A binder for this site on the DUF4968 domain-containing protein from Bacteroidota faces a chemically mixed surface. Its strands and loops present nonpolar side chains alongside arginine, lysine and aspartate, and covering them displaces water from both kinds of group. The starting design is a helical minibinder of 64 residues.

Target sequence: MSNSLRLRFVTDSCLLVVKKNGKMVVLYTPFRVLTIVPVEGLTIHTQVYVDAVFHHQQYKLCFLINGKLYPYNYFQINVSF

Starting binder sequence: SDGLSKAERELVEFQGNEARAVIREVPRKTARRIARVMVRLMARKSPRMARALGRRIRRAMAAQ

Structure prediction before any mutation:
């Protein structure tokens, strides 16, 4: 599932998701993700929209959600491919 | 690489490292396909960054 996916930043408007078998999908903002950690400003186990994707040296990727930036690993990316 | 800001160069370097990781994990033909998608997506935002990324990817593919 998510641990078998590689997430590649490309631009602030899309996220490239690559499986180990080489299959890939491009997710264009806004795209939905599931919250999997309890953090201020978000309700856990809820679907939220990612409005932009940013590269970050420490967290690798951050998602802009409701005007705030969060590390991408606070979320599960729901892809069916 | 000419004409890129510091932030743009860092992003291209990051993307190049990610592409190199893909090249190591999948067959060469698949790696070329994925790399072309990465460059094409980058080009929609910045042709200069896409050219720089393409150069890094070609170098990584040649080192295989």
């Amino acid at each position: 599932m998510s641990n078998s996916l590689r997430l590649r930043f490309v631009t602030d408007s899309c996220l490239l998701v690559v499986k180990k078998n080489g299959k890939m999908v491009v997710l264009y903002t806004p795209f939905r993700v599931l919250t999997i950690v309890p953090v201020e400003g978000l309700t856990i186990h809820t679907q939220v929209y990612v409005d932009a994707v940013f590269h970050h040296q420490q967290y690798k990727l951050c998602f802009l959600i409701n005007g705030k930036l969060y590390p991408y690993n606070y979320f599960q990316i729901n892809v069916s491919f | 690489s000419d004409g890129l800001s510091k932030a743009e160069r860092e992003l291209v370097e990051f993307q190049g490292n990610e592409a190199r990781a893909v090249i190591r994990e999948v067959p060469r033909k698949t790696a070329r396909r994925i790399a072309r998608v990465m460059v094409r997506l980058m080009a929609r935002k910045s042709p200069r960054m896409a050219r720089a990324l393409g150069r890094r990817i070609r170098r990584a593919m040649a080192a295989q």

All structures and binding outcomes here are computed predictions, and none has been measured. Each design mutates the baseline, the best binder so far, and is compared with it.

## Design 1: F14Y

Binder Phe14, in helix 1, rests against target Phe9 and His55. In the F14Y variant, predicted recognition of the target is essentially unchanged, and the baseline stays. Tyrosine keeps both contacts, suggesting that its hydroxyl adds little.

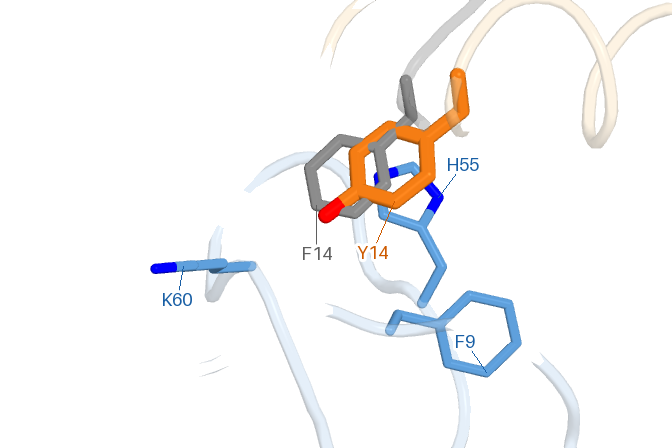
F14Y near target Phe9, His55 and Lys60, with the old side chain gray, the new one orange and target residues blue. Only one of the repeated predictions is pictured each time, with dashes for its possible hydrogen bonds; some don't hold up in repeat predictions, and the text doesn't count them.

## Design 2: E10D

E10D shortens a helix 1 glutamate that has no stable target contact. The variant's affinity is estimated to be close to that of the baseline, which is retained. Asp10 likewise finds no partner, and a new contact between binder Phe14 and target Leu61 brings no evident benefit.

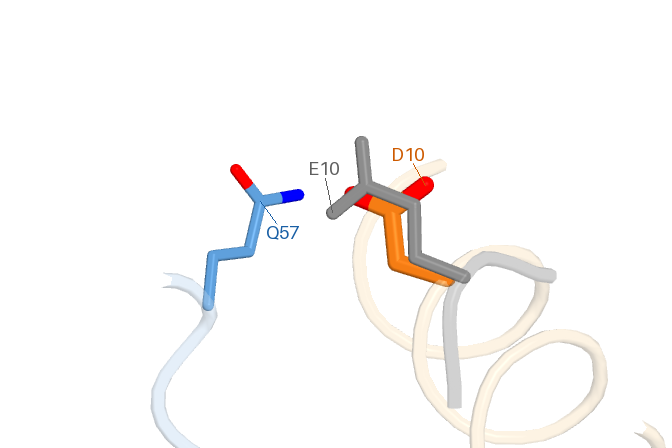
E10D, shown with target Gln57.

## Design 3: E18N and L41P

Binder Glu18 forms a salt bridge with target Arg8, while Leu41, in helix 2, touches target Val10 and Val26. The E18N and L41P variant is predicted to be a worse binder and is discarded. It has no reliably modelled binding position. Either the lost charge or proline's disruption of the helix could be responsible.

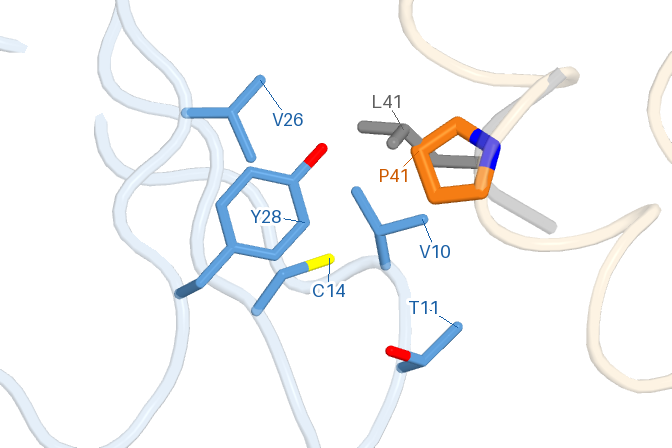
L41P superimposed on the earlier pose, with target Val10, Thr11, Cys14, Val26 and Tyr28.

## Design 4: Q15K and A21P

In helix 1, Gln15 hydrogen-bonds to the backbone of target Phe9, and Ala21 grazes target Arg6 and Arg8. With Q15K and A21P present, the binder's hold is expected to loosen, so neither is kept. The complex is uncertain. Proline, lacking an amide hydrogen, may distort the helix, though the lysine could also contribute.

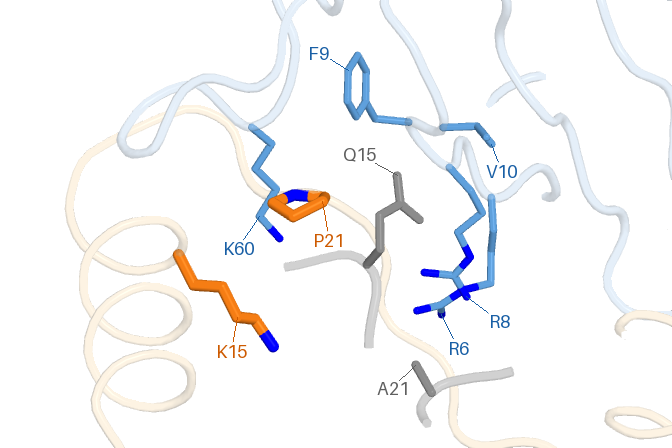
A21P and Q15K superimposed on the earlier pose, with target Arg6, Arg8, Phe9 and Val10.

## Design 5: T30H and R44E

In helix 2, Thr30 touches target Gly22, whereas Arg44 has no lasting partner. With T30H and R44E, predicted binding improves, and this design becomes the baseline.

His30 lies against target Asn21 and Gly22 and hydrogen-bonds to the Asn21 backbone. Glu44 contacts and hydrogen-bonds to target Tyr28, while binder Lys45 gains a hydrogen bond to target Ser13. These bonds plausibly secure both ends of the helix, although the two mutations' contributions cannot be separated.

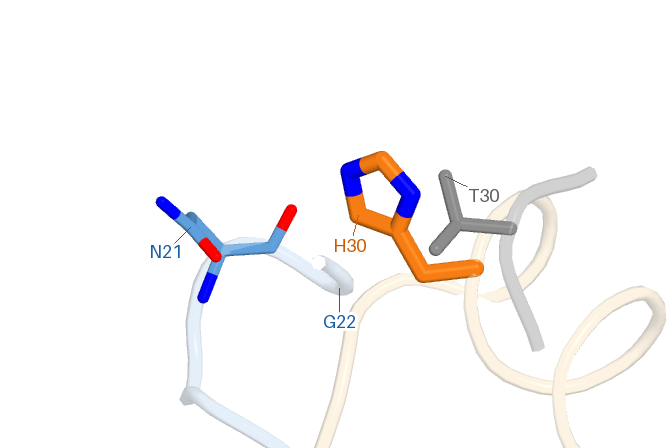
T30H beside target Asn21 and Gly22.

## Design 6: F14A and Q15R

F14A removes the ring that meets target Phe9 and His55, and Q15R replaces an amide now bonded to the backbone of target Phe9 and Val10. Together they are predicted to leave the binder holding far less tightly, and both are dropped. No dependable complex emerges. Lost aromatic packing and a poorly fitting arginine are both possible causes.

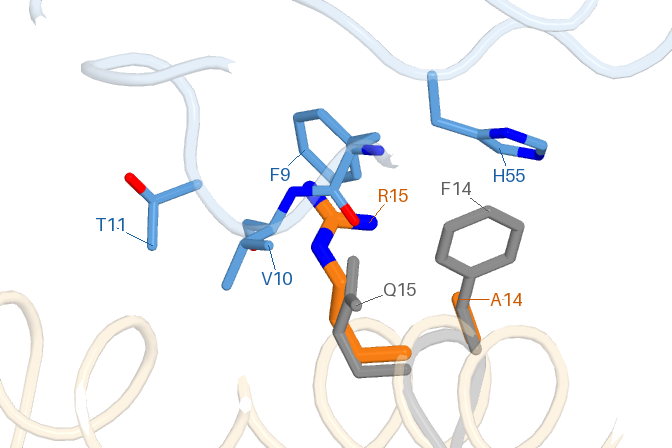
Q15R and F14A superimposed on the earlier pose, with target Phe9, Val10, Thr11 and His55.

## Design 7: P27R

Pro27, in the loop between the binder's first two helices, only brushes target Lys20. In the P27R variant, predicted recognition is far poorer, so proline stays. The binding position is unresolved. Arginine might repel Lys20, or the loop might need proline's restricted backbone.

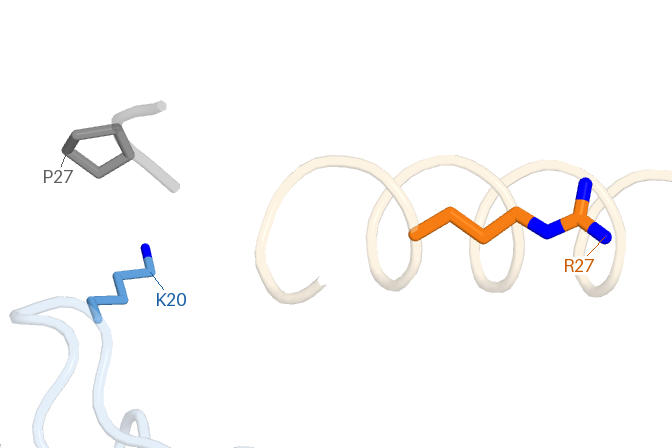
P27R superimposed on the earlier pose, with target Lys20.

## Design 8: E25R and E44Y

Binder Glu25 forms salt bridges with target Arg6 and Arg8, and Glu44 hydrogen-bonds to target Tyr28. The affinity of the E25R and E44Y variant is estimated to be lower than that of the baseline, which stands.

Arg25 puts positive charge beside target Arg6, Tyr44 makes no persistent contact, and binder Leu41 loses touch with target Tyr28. Repulsion and the lost Tyr28 interactions may both matter.

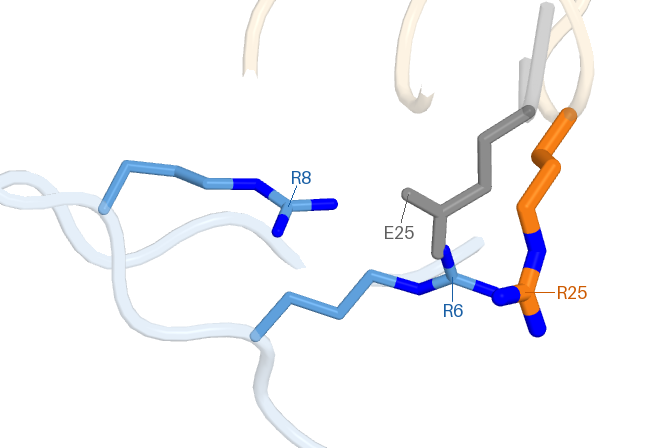
E25R beside target Arg6 and Arg8.

## Design 9: R33P and L41F

Binder Arg33 touches target Met24 and bonds to the Gly22 backbone, while Leu41 now sits among target Val10, Cys14, Val26 and Tyr28. R33P with L41F gives what is predicted to be a much worse binder, and the pair is set aside. Its placement is uncertain, but proline may break helix 2, and phenylalanine may crowd the leucine's site.

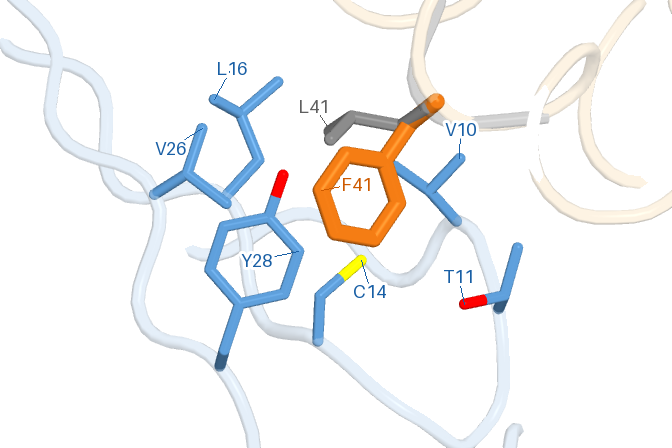
L41F superimposed on the earlier pose, with target Val10, Cys14, Leu16, Val26 and Tyr28.

## Design 10: I34W and L41Y

Binder Ile34 covers target Val18, Gly22 and Met24, two helical turns from where Leu41 meets target Val10 and its neighbours. With I34W and L41Y, the binder's hold is expected to loosen greatly, and neither is adopted. No trustworthy contacts are available. Two large rings may hold this face of helix 2 away from the target.

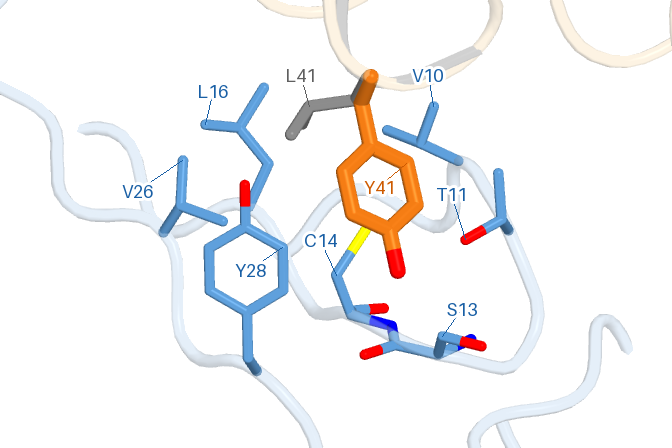
L41Y superimposed on the earlier pose, with target Val10, Cys14, Leu16, Val26 and Tyr28.

## Design 11: P27A

P27A puts a small, neutral residue in place of the loop proline that skims target Lys20. Predicted binding becomes far worse, and the baseline is unchanged. Again the complex is unresolved. Since alanine and arginine both fare badly, loss of proline's conformational restraint is a likelier explanation than charge.

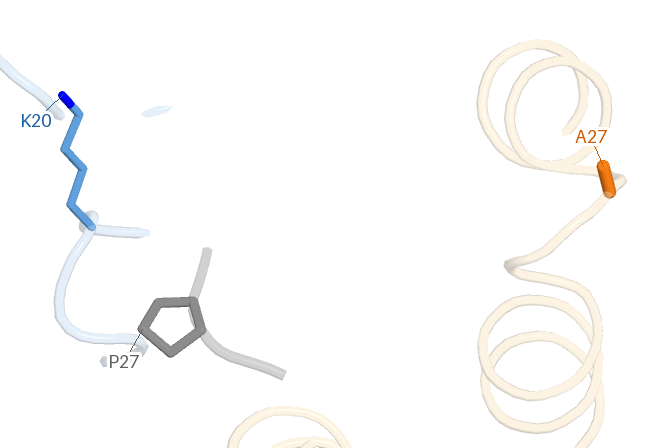
P27A superimposed on the earlier pose, with target Lys20.

## Design 12: V26F

The binder's own Val26, in the same loop, also makes only glancing contact with target Lys20. V26F is predicted to leave the binder holding much more tightly, and it enters the baseline. Phe26 reaches target Val18, Lys20 and Gly22. The gain belongs to this single mutation, probably because the ring buries surface that valine is too short to cover.

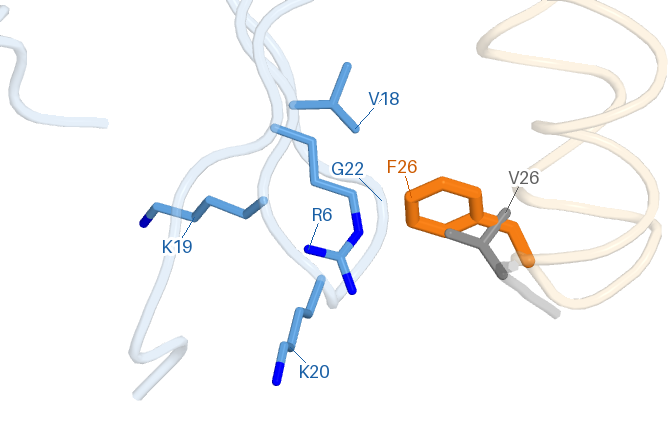
V26F with target Arg6, Val18, Lys19, Lys20 and Gly22.

## Design 13: R33V and M38K

In helix 2, Arg33 leans on target Met24, and Met38 lightly touches target Val10 and Leu16. In the R33V and M38K variant, computed recognition is far poorer, and both mutations are discarded. Without a reliable complex, the cause is tentative: valine is less suited to helices, and lysine may bring charge into nonpolar surroundings.

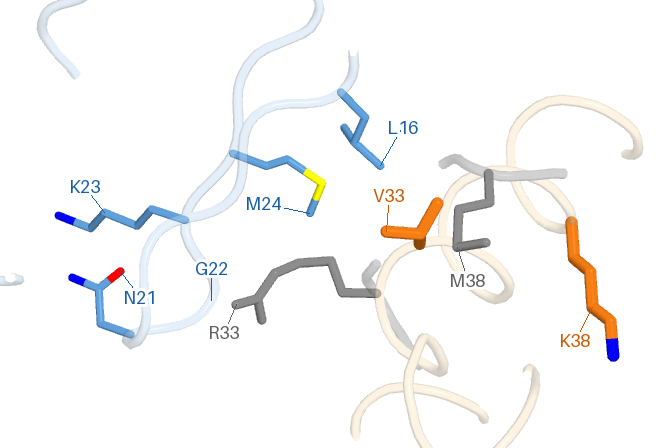
R33V and M38K superimposed on the earlier pose, with target Leu16, Gly22 and Met24.

## Design 14: Q15N and R59E

Binder Gln15 bonds to the backbone of target Phe9 and touches target Val10, while Arg59, in helix 3, has no regular target contact. With Q15N and R59E, affinity is estimated to be higher, and both join the baseline.

Asn15 still touches Val10 and hydrogen-bonds to its backbone instead, while Glu59 gains no partner. The shorter amide may fit better, but an indirect effect of the charge reversal cannot be excluded.

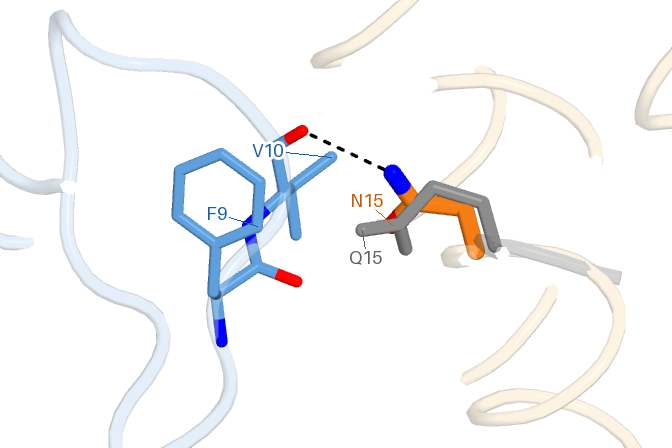
Q15N beside target Phe9 and Val10.

## Design 15: L11M and G16A

In helix 1, Leu11 lies against target Phe9, and Gly16 has no consistent target contact. The L11M and G16A variant is predicted to be a worse binder and is not retained.

Met11 keeps Phe9 and adds target Thr11, and binder Val37 and Met42 reach target Leu16 and Val10, respectively. However, binder His30 loses target Gly22, and Lys45 loses its bond to target Ser13. The binder may shift slightly, but these contacts do not clearly explain the decline.

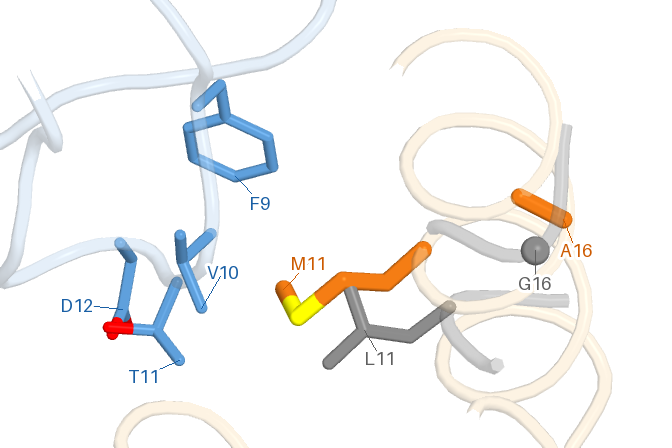
L11M and G16A with target Phe9, Val10, Thr11 and Asp12.

## Design 16: L41M and E44L

Binder Leu41 contacts target Val10, Cys14, Val26 and Tyr28, and Glu44 hydrogen-bonds to that tyrosine. With L41M and E44L present, the hold is expected to loosen, so the baseline stands.

Met41 exchanges target Tyr28 for Leu16, and Leu44 touches Tyr28 without a hydrogen bond. Binder Met38 and Met42 gain contacts with target Leu16 and Thr11, but Glu25 loses its packing against target Arg6, and Lys45 its bond to target Ser13. The added packing may not repay the lost hydrogen bonds.

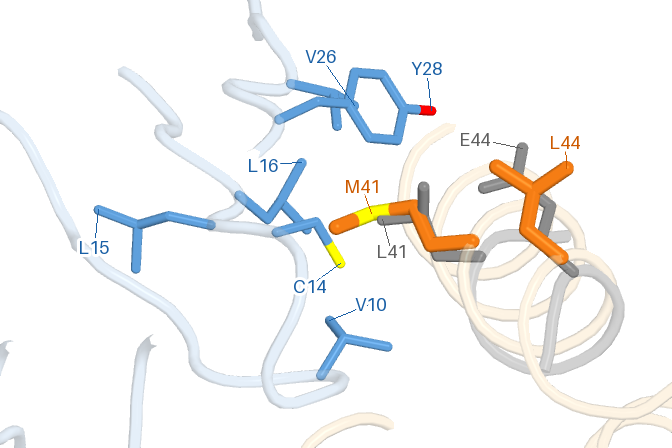
L41M and E44L with target Val10, Cys14, Leu16, Val26 and Tyr28.

## The resulting interface

Design 14 is the best overall. It carries Q15N, V26F, T30H, R44E and R59E, and is predicted to bind far better than the starting design, with a confidently modelled interface.

Final binder sequence: SDGLSKAERELVEFNGNEARAVIREFPRKHARRIARVMVRLMAEKSPRMARALGRRIREAMAAQ

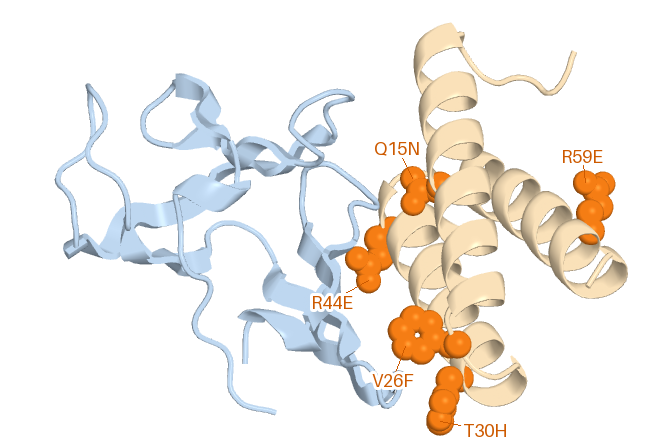
The final complex, with the target pale blue, the binder pale orange and side chains that differ from the start as orange spheres.

The predictions favor nonpolar side chains matched in size to their sites. Binder Leu11 and Phe14 cover target Phe9, with tyrosine tolerated at position 14. Binder Ile34 and Val37 cover target Met24, and Leu41 fits among target Val10, Cys14, Val26 and Tyr28. The clearest single-mutation evidence supports phenylalanine at binder position 26 and proline at 27.

Around this packing, the predictions favor complementary polar groups: binder Glu18 and Glu25 facing target Arg6 and Arg8, and Lys45 facing target Asp12 and Ser13. Binder Asn15 and His30 bond to the target's backbone, and Glu44 to its Tyr28. On the less certain evidence of paired mutations, the changes to avoid are proline within the binder's helices, aromatic rings at positions 34 and 41, positive charge at 15, 25 and 38, and loss of the glutamate at 44.